The target is the outer-membrane lipoprotein carrier protein from Xanthomonadaceae.

Target sequence: MTLTKALTAATVAFVLMPMAAYASGREQLNQFTQGLKTVRGGFAQQVYDPKGRLKTSSSGRVSMSKPNLFRWEYVKPYQQLIIADGTFVWIHEPDLNQVTKRAQGAEEQNSPLTVLTDPKKLDAMFNVREGAKQNGIEWLELTPKNKGEANIESARLGFKDNQLYAVDLKDALGQTTKMVFAKWERNVSLPASNFKFVVPKGTDVVGE

Starting nanobody, numbered sequentially along the chain: EVQLVESGGGLVQAGGSLRLSCVASGITSDLDNMAWYRQPPGNERDWVATILADFTDYADSVKGRFTVSRDNAKNTLYLQMNSLEPEDTATYYCWDFDTDIWGQGTLVTVSS

Backbone model:
Amino acid sequence: MTLTKALTAATVAFVLMPMAAYASGREQLNQFTQGLKTVRGGFAQQVYDPKGRLKTSSSGRVSMSKPNLFRWEYVKPYQQLIIADGTFVWIHEPDLNQVTKRAQGAEEQNSPLTVLTDPKKLDAMFNVREGAKQNGIEWLELTPKNKGEANIESARLGFKDNQLYAVDLKDALGQTTKMVFAKWERNVSLPASNFKFVVPKGTDVVGE
Amino acid sequence: EVQLVESGGGLVQAGGSLRLSCVASGITSDLDNMAWYRQPPGNERDWVATILADFTDYADSVKGRFTVSRDNAKNTLYLQMNSLEPEDTATYYCWDFDTDIWGQGTLVTVSS
Repeated sequence: MTLTKALTAATVAFVLMPMAAYASGREQLNQFTQGLKTVRGGFAQQVYDPKGRLKTSSSGRVSMSKPNLFRWEYVKPYQQLIIADGTFVWIHEPDLNQVTKRAQGAEEQNSPLTVLTDPKKLDAMFNVREGAKQNGIEWLELTPKNKGEANIESARLGFKDNQLYAVDLKDALGQTTKMVFAKWERNVSLPASNFKFVVPKGTDVVGE
Repeated sequence: EVQLVESGGGLVQAGGSLRLSCVASGITSDLDNMAWYRQPPGNERDWVATILADFTDYADSVKGRFTVSRDNAKNTLYLQMNSLEPEDTATYYCWDFDTDIWGQGTLVTVSS
């Protein structure tokens, strides 16, 4: 009876590298939105069909003023202006000579971009979970609490340096919208006229 | 098919400068929505700088030292890196937002 002992002394060096001060997605959301009254920045947007084919690519400027004013100005490739004035959402498409008018409120309740105006409403509408860190981006993953009332299947909010860097949306029809943001200017003075829309003469207004 | 090819990396002493180039092919519009990332040895890839149409933005670690720019006539994105430190040692990648295509990278080594 031969006893063979192989004694392998494995020194397990448990290197707990300190998690360098990487703020979680939730911490960065809180830092970005804390004390936020106004913000403006640049954006780029891509919309993909459910098969993952690029439908549109656009870029422009965004401005927001709490509690519920926003301006989305699409500059490339075609001009489009979306203004929420506190009562209505106006959509102006100059190339079509058309203005669409809708009551404000319902659209905001269906958007993860509500994070910019009312982060507490985000938690009322969505289950919010920490996602992976990817390329230095800390992601929050959002699923609607009430799928029967949601136009959104899922969303992600990406943060870097305590700023909203990216938003990914998947709607209930499987269409995907990806946005990236740059050059956020927080709490700058914004003229009230930024959030008022004046219908051009001779332009048809559609909707309520 | 979109391809991105980075160049201009190399060995440089601390305090020095390099300019990286990213030549794009298969992109039919201006170089509007692109970024630079870097991967230090043994670490994950991390964001460095972004160009979005008329906007530029930078990670806090490189602000004031690095500048992103483009030359649409040459289909080239640039990263000018000044006041380099050993912590800037990494493989640098360009990335196109619209196509989600990455280049193969160029190595920058900053020695003490």

All structures and changes in binding described here were predicted by computation, and none was checked by experiment.

The first step paired A53G in the binder's CDR2 loop with D98E in CDR3. A53 had grazed the target's S59, while D98 had hydrogen-bonded to the target's Q46. Computed binding went down sharply, and the starting design remained the reference. The variant had no reliable placement on the target, so neither the more flexible glycine nor the longer acid could be singled out.

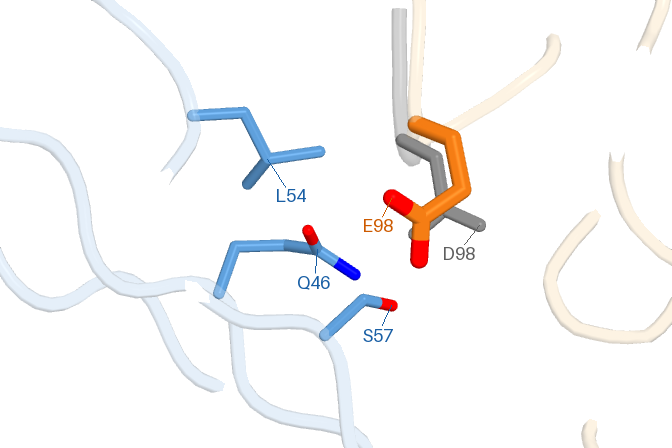
D98E overlaid on the earlier pose near Q46, L54 and S57, with the old side chain gray, the new one orange and target residues blue. Dashes in these pictures mark polar contacts in a single prediction; some don't hold up in repeat predictions, and the text doesn't count them.

D57N and D98N replaced two binder acids with amides. D57, in CDR2, had rested on the target's A182 and hydrogen-bonded to its K183 backbone, and D98 had bonded to Q46. The variant scored far below the reference, with no trustworthy pose. Asparagine keeps aspartate's size, so charge or hydrogen-bonding pattern may have mattered at either site.

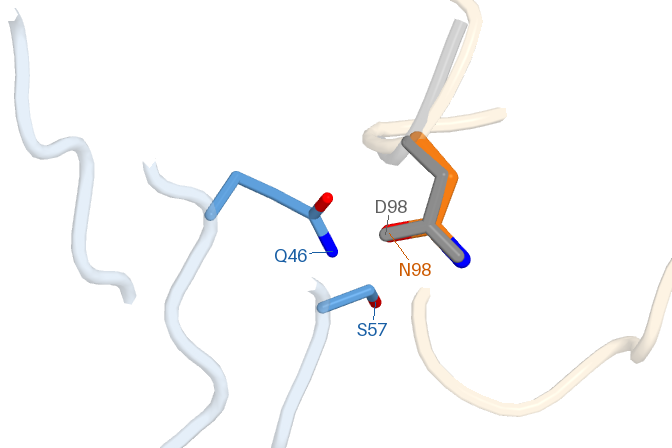
D98N overlaid on the earlier pose beside the target's Q46 and S57.

Next came L52I and A53Q in CDR2. L52 had lain against the target's F43, V180, F181 and A182, with A53 only skimming S59. The modelled interaction got much stronger, and this became the reference. I52 kept those contacts and added the target's G42 and A44, while Q53 hydrogen-bonded to S59 and reached V75. The binder's D30 also gained a salt bridge to the target's K76. Fuller coverage of the strand surface probably helped, though the swaps shared the credit.

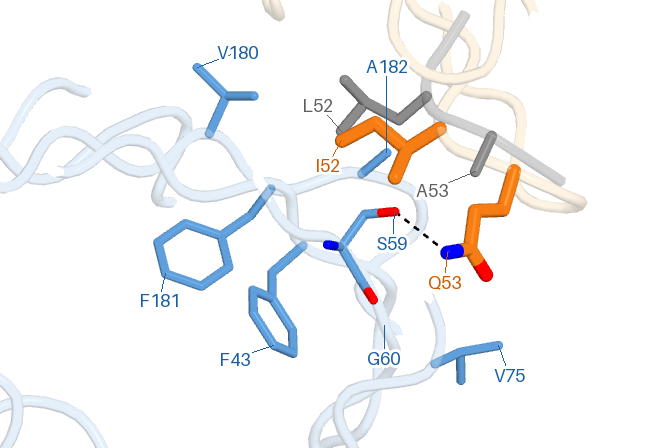
L52I and A53Q among the target's F43, S59, G60, V75 and V180 to A182.

D30F in CDR1 was then combined with F97R in CDR3. D30 had held the salt bridge to K76, and F97 had covered the target's A44, Q45, Q46 and V180. This was a far poorer predicted binder, whose position was left uncertain. Losing an ion pair or putting charge beside nonpolar V180 could each have been costly.

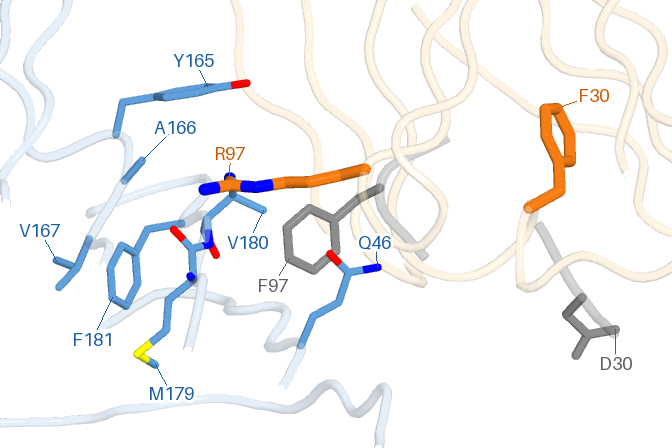
F97R, from the variant with D30F, overlaid on the earlier pose near the target's Q46, Y165 and V180.

Q53Y and D57E altered the residue bonded to the target's S59 and the one bonded to its K183 backbone. Computed binding fell steeply, and no convincing complex emerged. Both replacements were larger, so crowding or a displaced hydrogen bond was plausible.

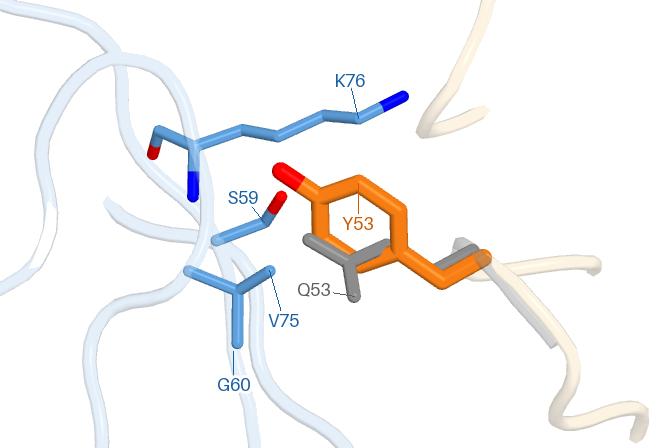
Q53Y overlaid on the earlier pose by the target's S59, G60, V75 and K76.

The following step made N33Q in CDR1 along with F97G. N33 had touched the target's A44, as had F97, whose contacts extended to V180. The pair scored far below the reference and could not be placed with confidence. Glycine removed the hydrophobic side chain entirely, although the longer amide may also have fitted badly.

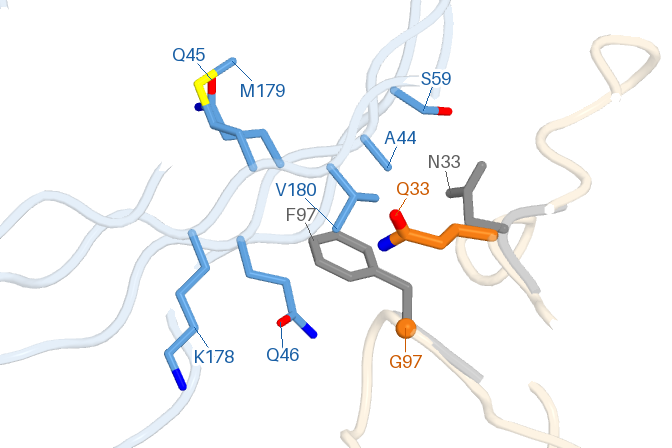
F97G and N33Q overlaid on the earlier pose near the target's A44, Q46, S59 and V180.

F97I, made alone, exchanged the ring lying over the target's A44 to Q46 and V180 for a smaller, branched side chain. It was a better predicted binder and became the reference. I97 kept the V180 contact and a backbone hydrogen bond to Q46. The binder's W95 now reached V180 too, and D98 traded a backbone bond to Q46 for one to the target's S57. The compact residue may have let its neighbours settle closer.

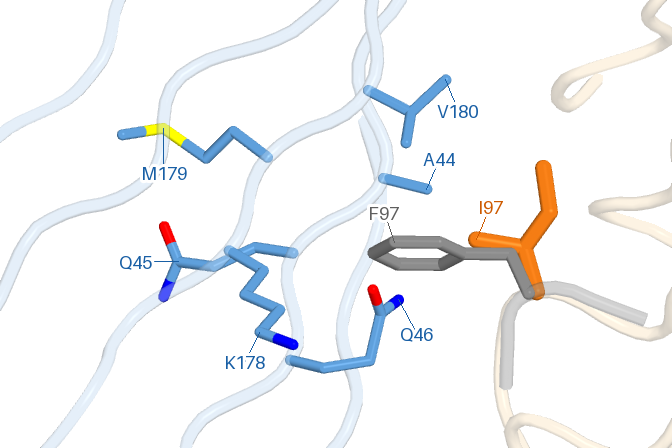
F97I beside the target's A44 to Q46 and K178 to V180.

T50S and D57K both lay in CDR2. T50 had brushed the target's Y165 and A182, and D57 had bonded to the K183 backbone. The modelled interaction got much weaker. S50 made no lasting contact, while K57 touched the target's Q163, A182 and K183 without the hydrogen bond. Lysine cannot accept such a bond and puts positive charge near K183, a likely cost, though T50S may have contributed.

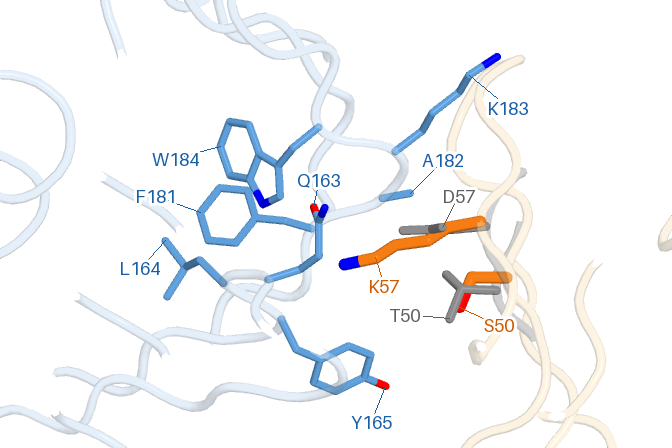
D57K and T50S near the target's Q163, Y165, A182 and K183.

D32I in CDR1 and Q53L then replaced polar residues with aliphatic ones. D32 had formed a salt bridge with the target's K76, and Q53 had bonded to S59 and touched V75. Computed binding went up, making this the reference. I32 only grazed S59, but L53 nestled against the target's S59, G60, V75 and K76. The binder's framework residue E44 also gained a hydrogen bond to the target's G136 backbone. Nonpolar packing may have outweighed the lost polar bonds, but neither swap was tested alone.

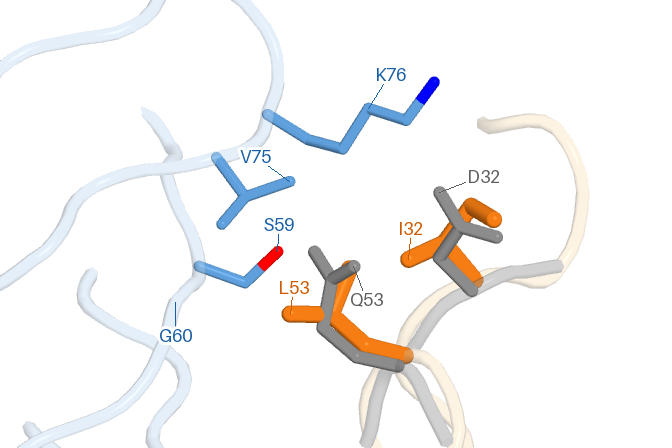
Q53L and D32I by the target's S59, G60, V75 and K76.

I32L came with F55N in CDR2. I32 had been at the fringe of S59, whereas F55 had spanned the target's G41, G42, R61 and K183. The result was a much poorer predicted binder. Neither new residue held a steady contact, the pose shifted, and framework contacts with the target's N135, G136 and K160 disappeared. Glycines leave a flat surface suited to a ring, so losing F55 seemed the likelier cause.

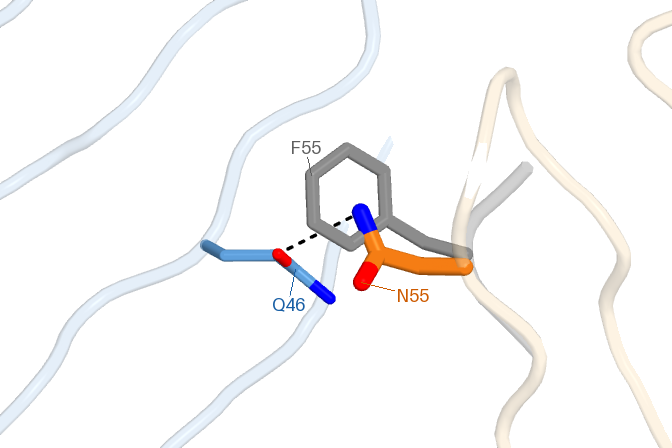
F55N with the old binder overlaid on the new pose and the target's Q46 drawn.

N33Y was paired with I52L. N33 had touched the target's A44 and hydrogen-bonded to S59, and I52 had filled the patch around F43 and V180. The variant scored far below the reference, with no dependable pose. Leucine had fitted at 52 in the starting design, which cast more suspicion on the bulky tyrosine.

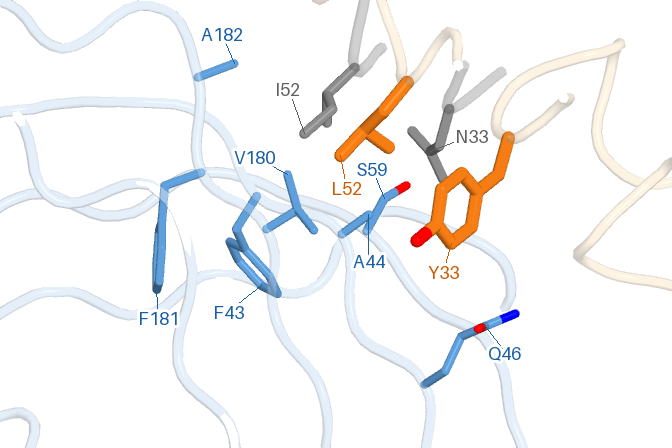
I52L and N33Y among the target's F43, A44, Q46, S59 and V180 to A182.

The single swap D98Y changed a residue that had leaned on the target's S57 and bonded to it through the binder's backbone. Computed binding dropped a long way, and the binder's placement became uncertain. A backbone bond needs no particular side chain, so the ring's bulk or the missing charge probably disturbed the local fit.

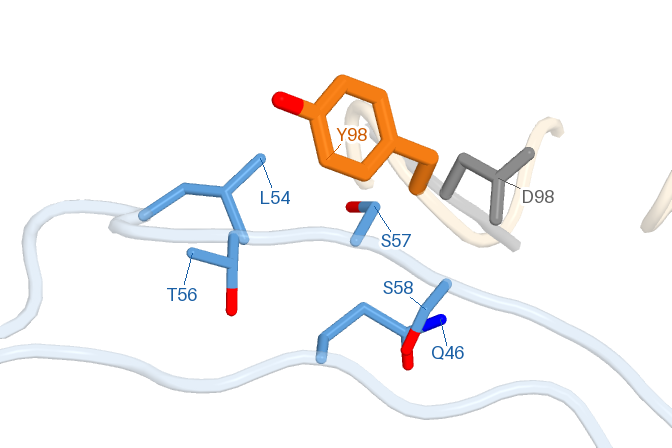
D98Y overlaid on the earlier pose near the target's Q46, L54 and T56 to S58.

I52N and F55H made CDR2 more polar where it had covered the target's F43 and V180 patch and its G41 and G42 surface. The modelled interaction became far weaker, without a credible pose. Covering polar groups costs them their water partners, and these surfaces may have offered little in return.

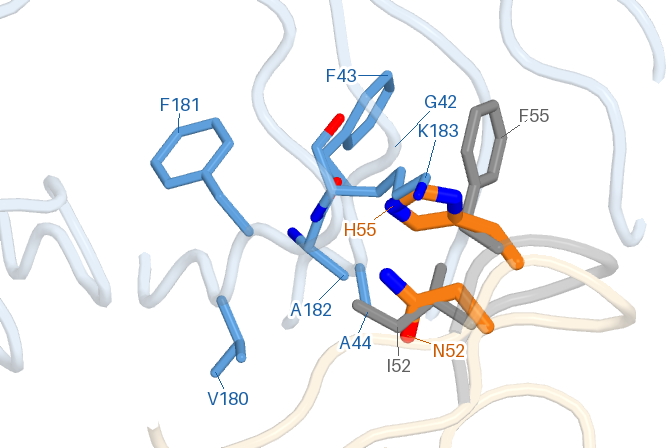
I52N and F55H overlaid on the earlier pose near the target's G42 to A44 and V180 to K183.

Another step joined T56S in CDR2 with I97Y. T56 had lightly touched the target's K183, and I97 had met V180 and Q46. This scored below the reference. S56 behaved like threonine, while Y97 spread over the target's A44 to Q46 and added hydrogen bonds to its K178 and M179 backbone. However, the binder's W95 lost V180 and I52 lost F181. As with phenylalanine, a ring at 97 may have gained contacts at its neighbours' expense.

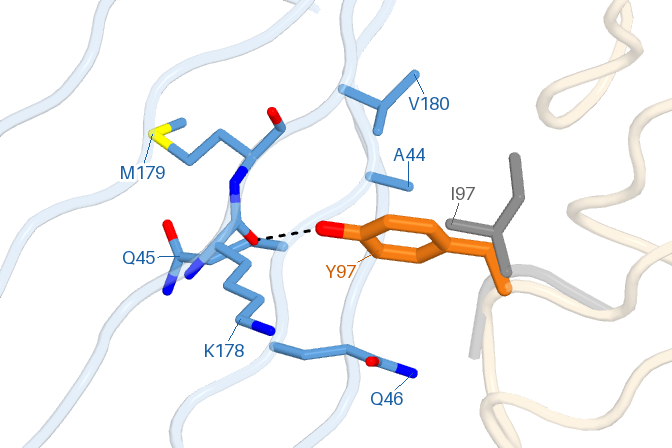
I97Y beside the target's A44 to Q46 and K178 to V180.

I52M alone changed the residue seated on the target's F43, A44 and V180 to A182. It was a far poorer predicted binder and could not be positioned reliably. Methionine is also hydrophobic, so the site apparently needed the compact, branched shape that isoleucine and leucine share.

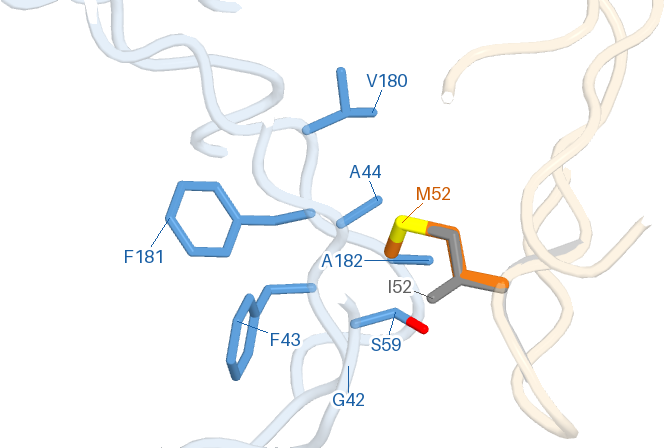
I52M overlaid on the earlier pose near the target's G42 to A44, S59 and V180 to A182.

A59P in CDR2 accompanied I97R. The binder's A59 had skimmed the target's D161, and I97 had contacted V180 and Q46. Computed binding went down markedly. P59 remained peripheral, and R97 kept V180 but lost the backbone bond to Q46. The binder's N33, Y37 and E44 lost contacts as well. Arginine probably suited this nonpolar spot poorly, though proline could also have strained the backbone.

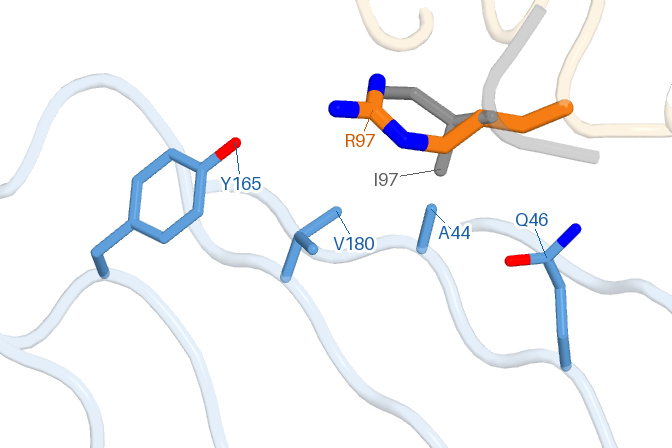
I97R near the target's A44, Q46, Y165 and V180.

N33R and D57I replaced the binder's hydrogen-bond partners for the target's S59 and K183 backbone. The variant scored far below the reference, and its pose was unresolved. Arginine may have been too long, and isoleucine has no side-chain group to accept a hydrogen bond.

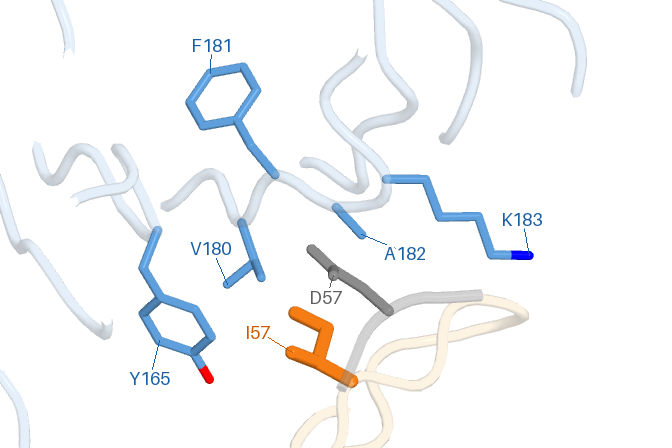
D57I near the target's Y165 and V180 to K183.

The best design overall carried D32I, L52I, A53L and F97I, and was a far better predicted binder than the start, with a confidently modelled interface.

Its sequence: EVQLVESGGGLVQAGGSLRLSCVASGITSDLINMAWYRQPPGNERDWVATIILDFTDYADSVKGRFTVSRDNAKNTLYLQMNSLEPEDTATYYCWDIDTDIWGQGTLVTVSS

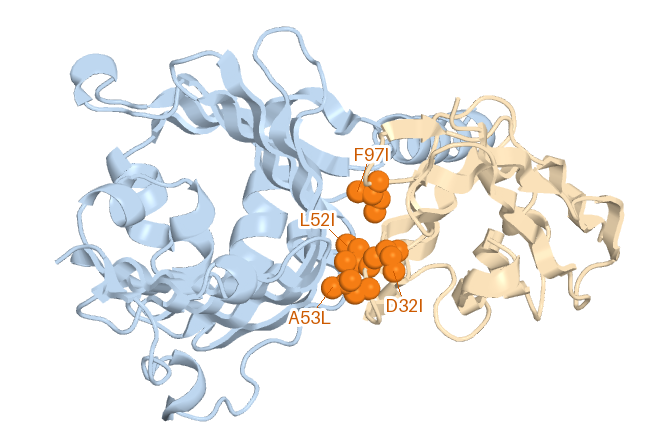
The whole final complex, with the target pale blue, the binder pale orange and side chains that differ from the start as orange spheres.

The predictions favor compact, branched hydrophobic residues against this target's strands: binder I52 on the patch around F43 and V180, L53 toward V75, and I97 beside W95 on V180. They also favor keeping F55 over the target's G41 and G42, and small polar residues at N33, D57 and D98, facing the target's S59, K183 and S57. In the binder's framework, Y37 and E44 to W47 held the target's N135, G136, K160 and Y165, though these positions were never varied.

The clearest things to avoid are methionine at 52, tyrosine at 98 and, less severely, a ring at 97. Evidence from paired swaps also argues against arginine or glycine at 97, polar residues at 52 or 55, larger residues at 33, and replacing D57. Overall, a snug fit that preserved neighbouring contacts appeared to matter more to predicted binding than extra hydrogen bonds.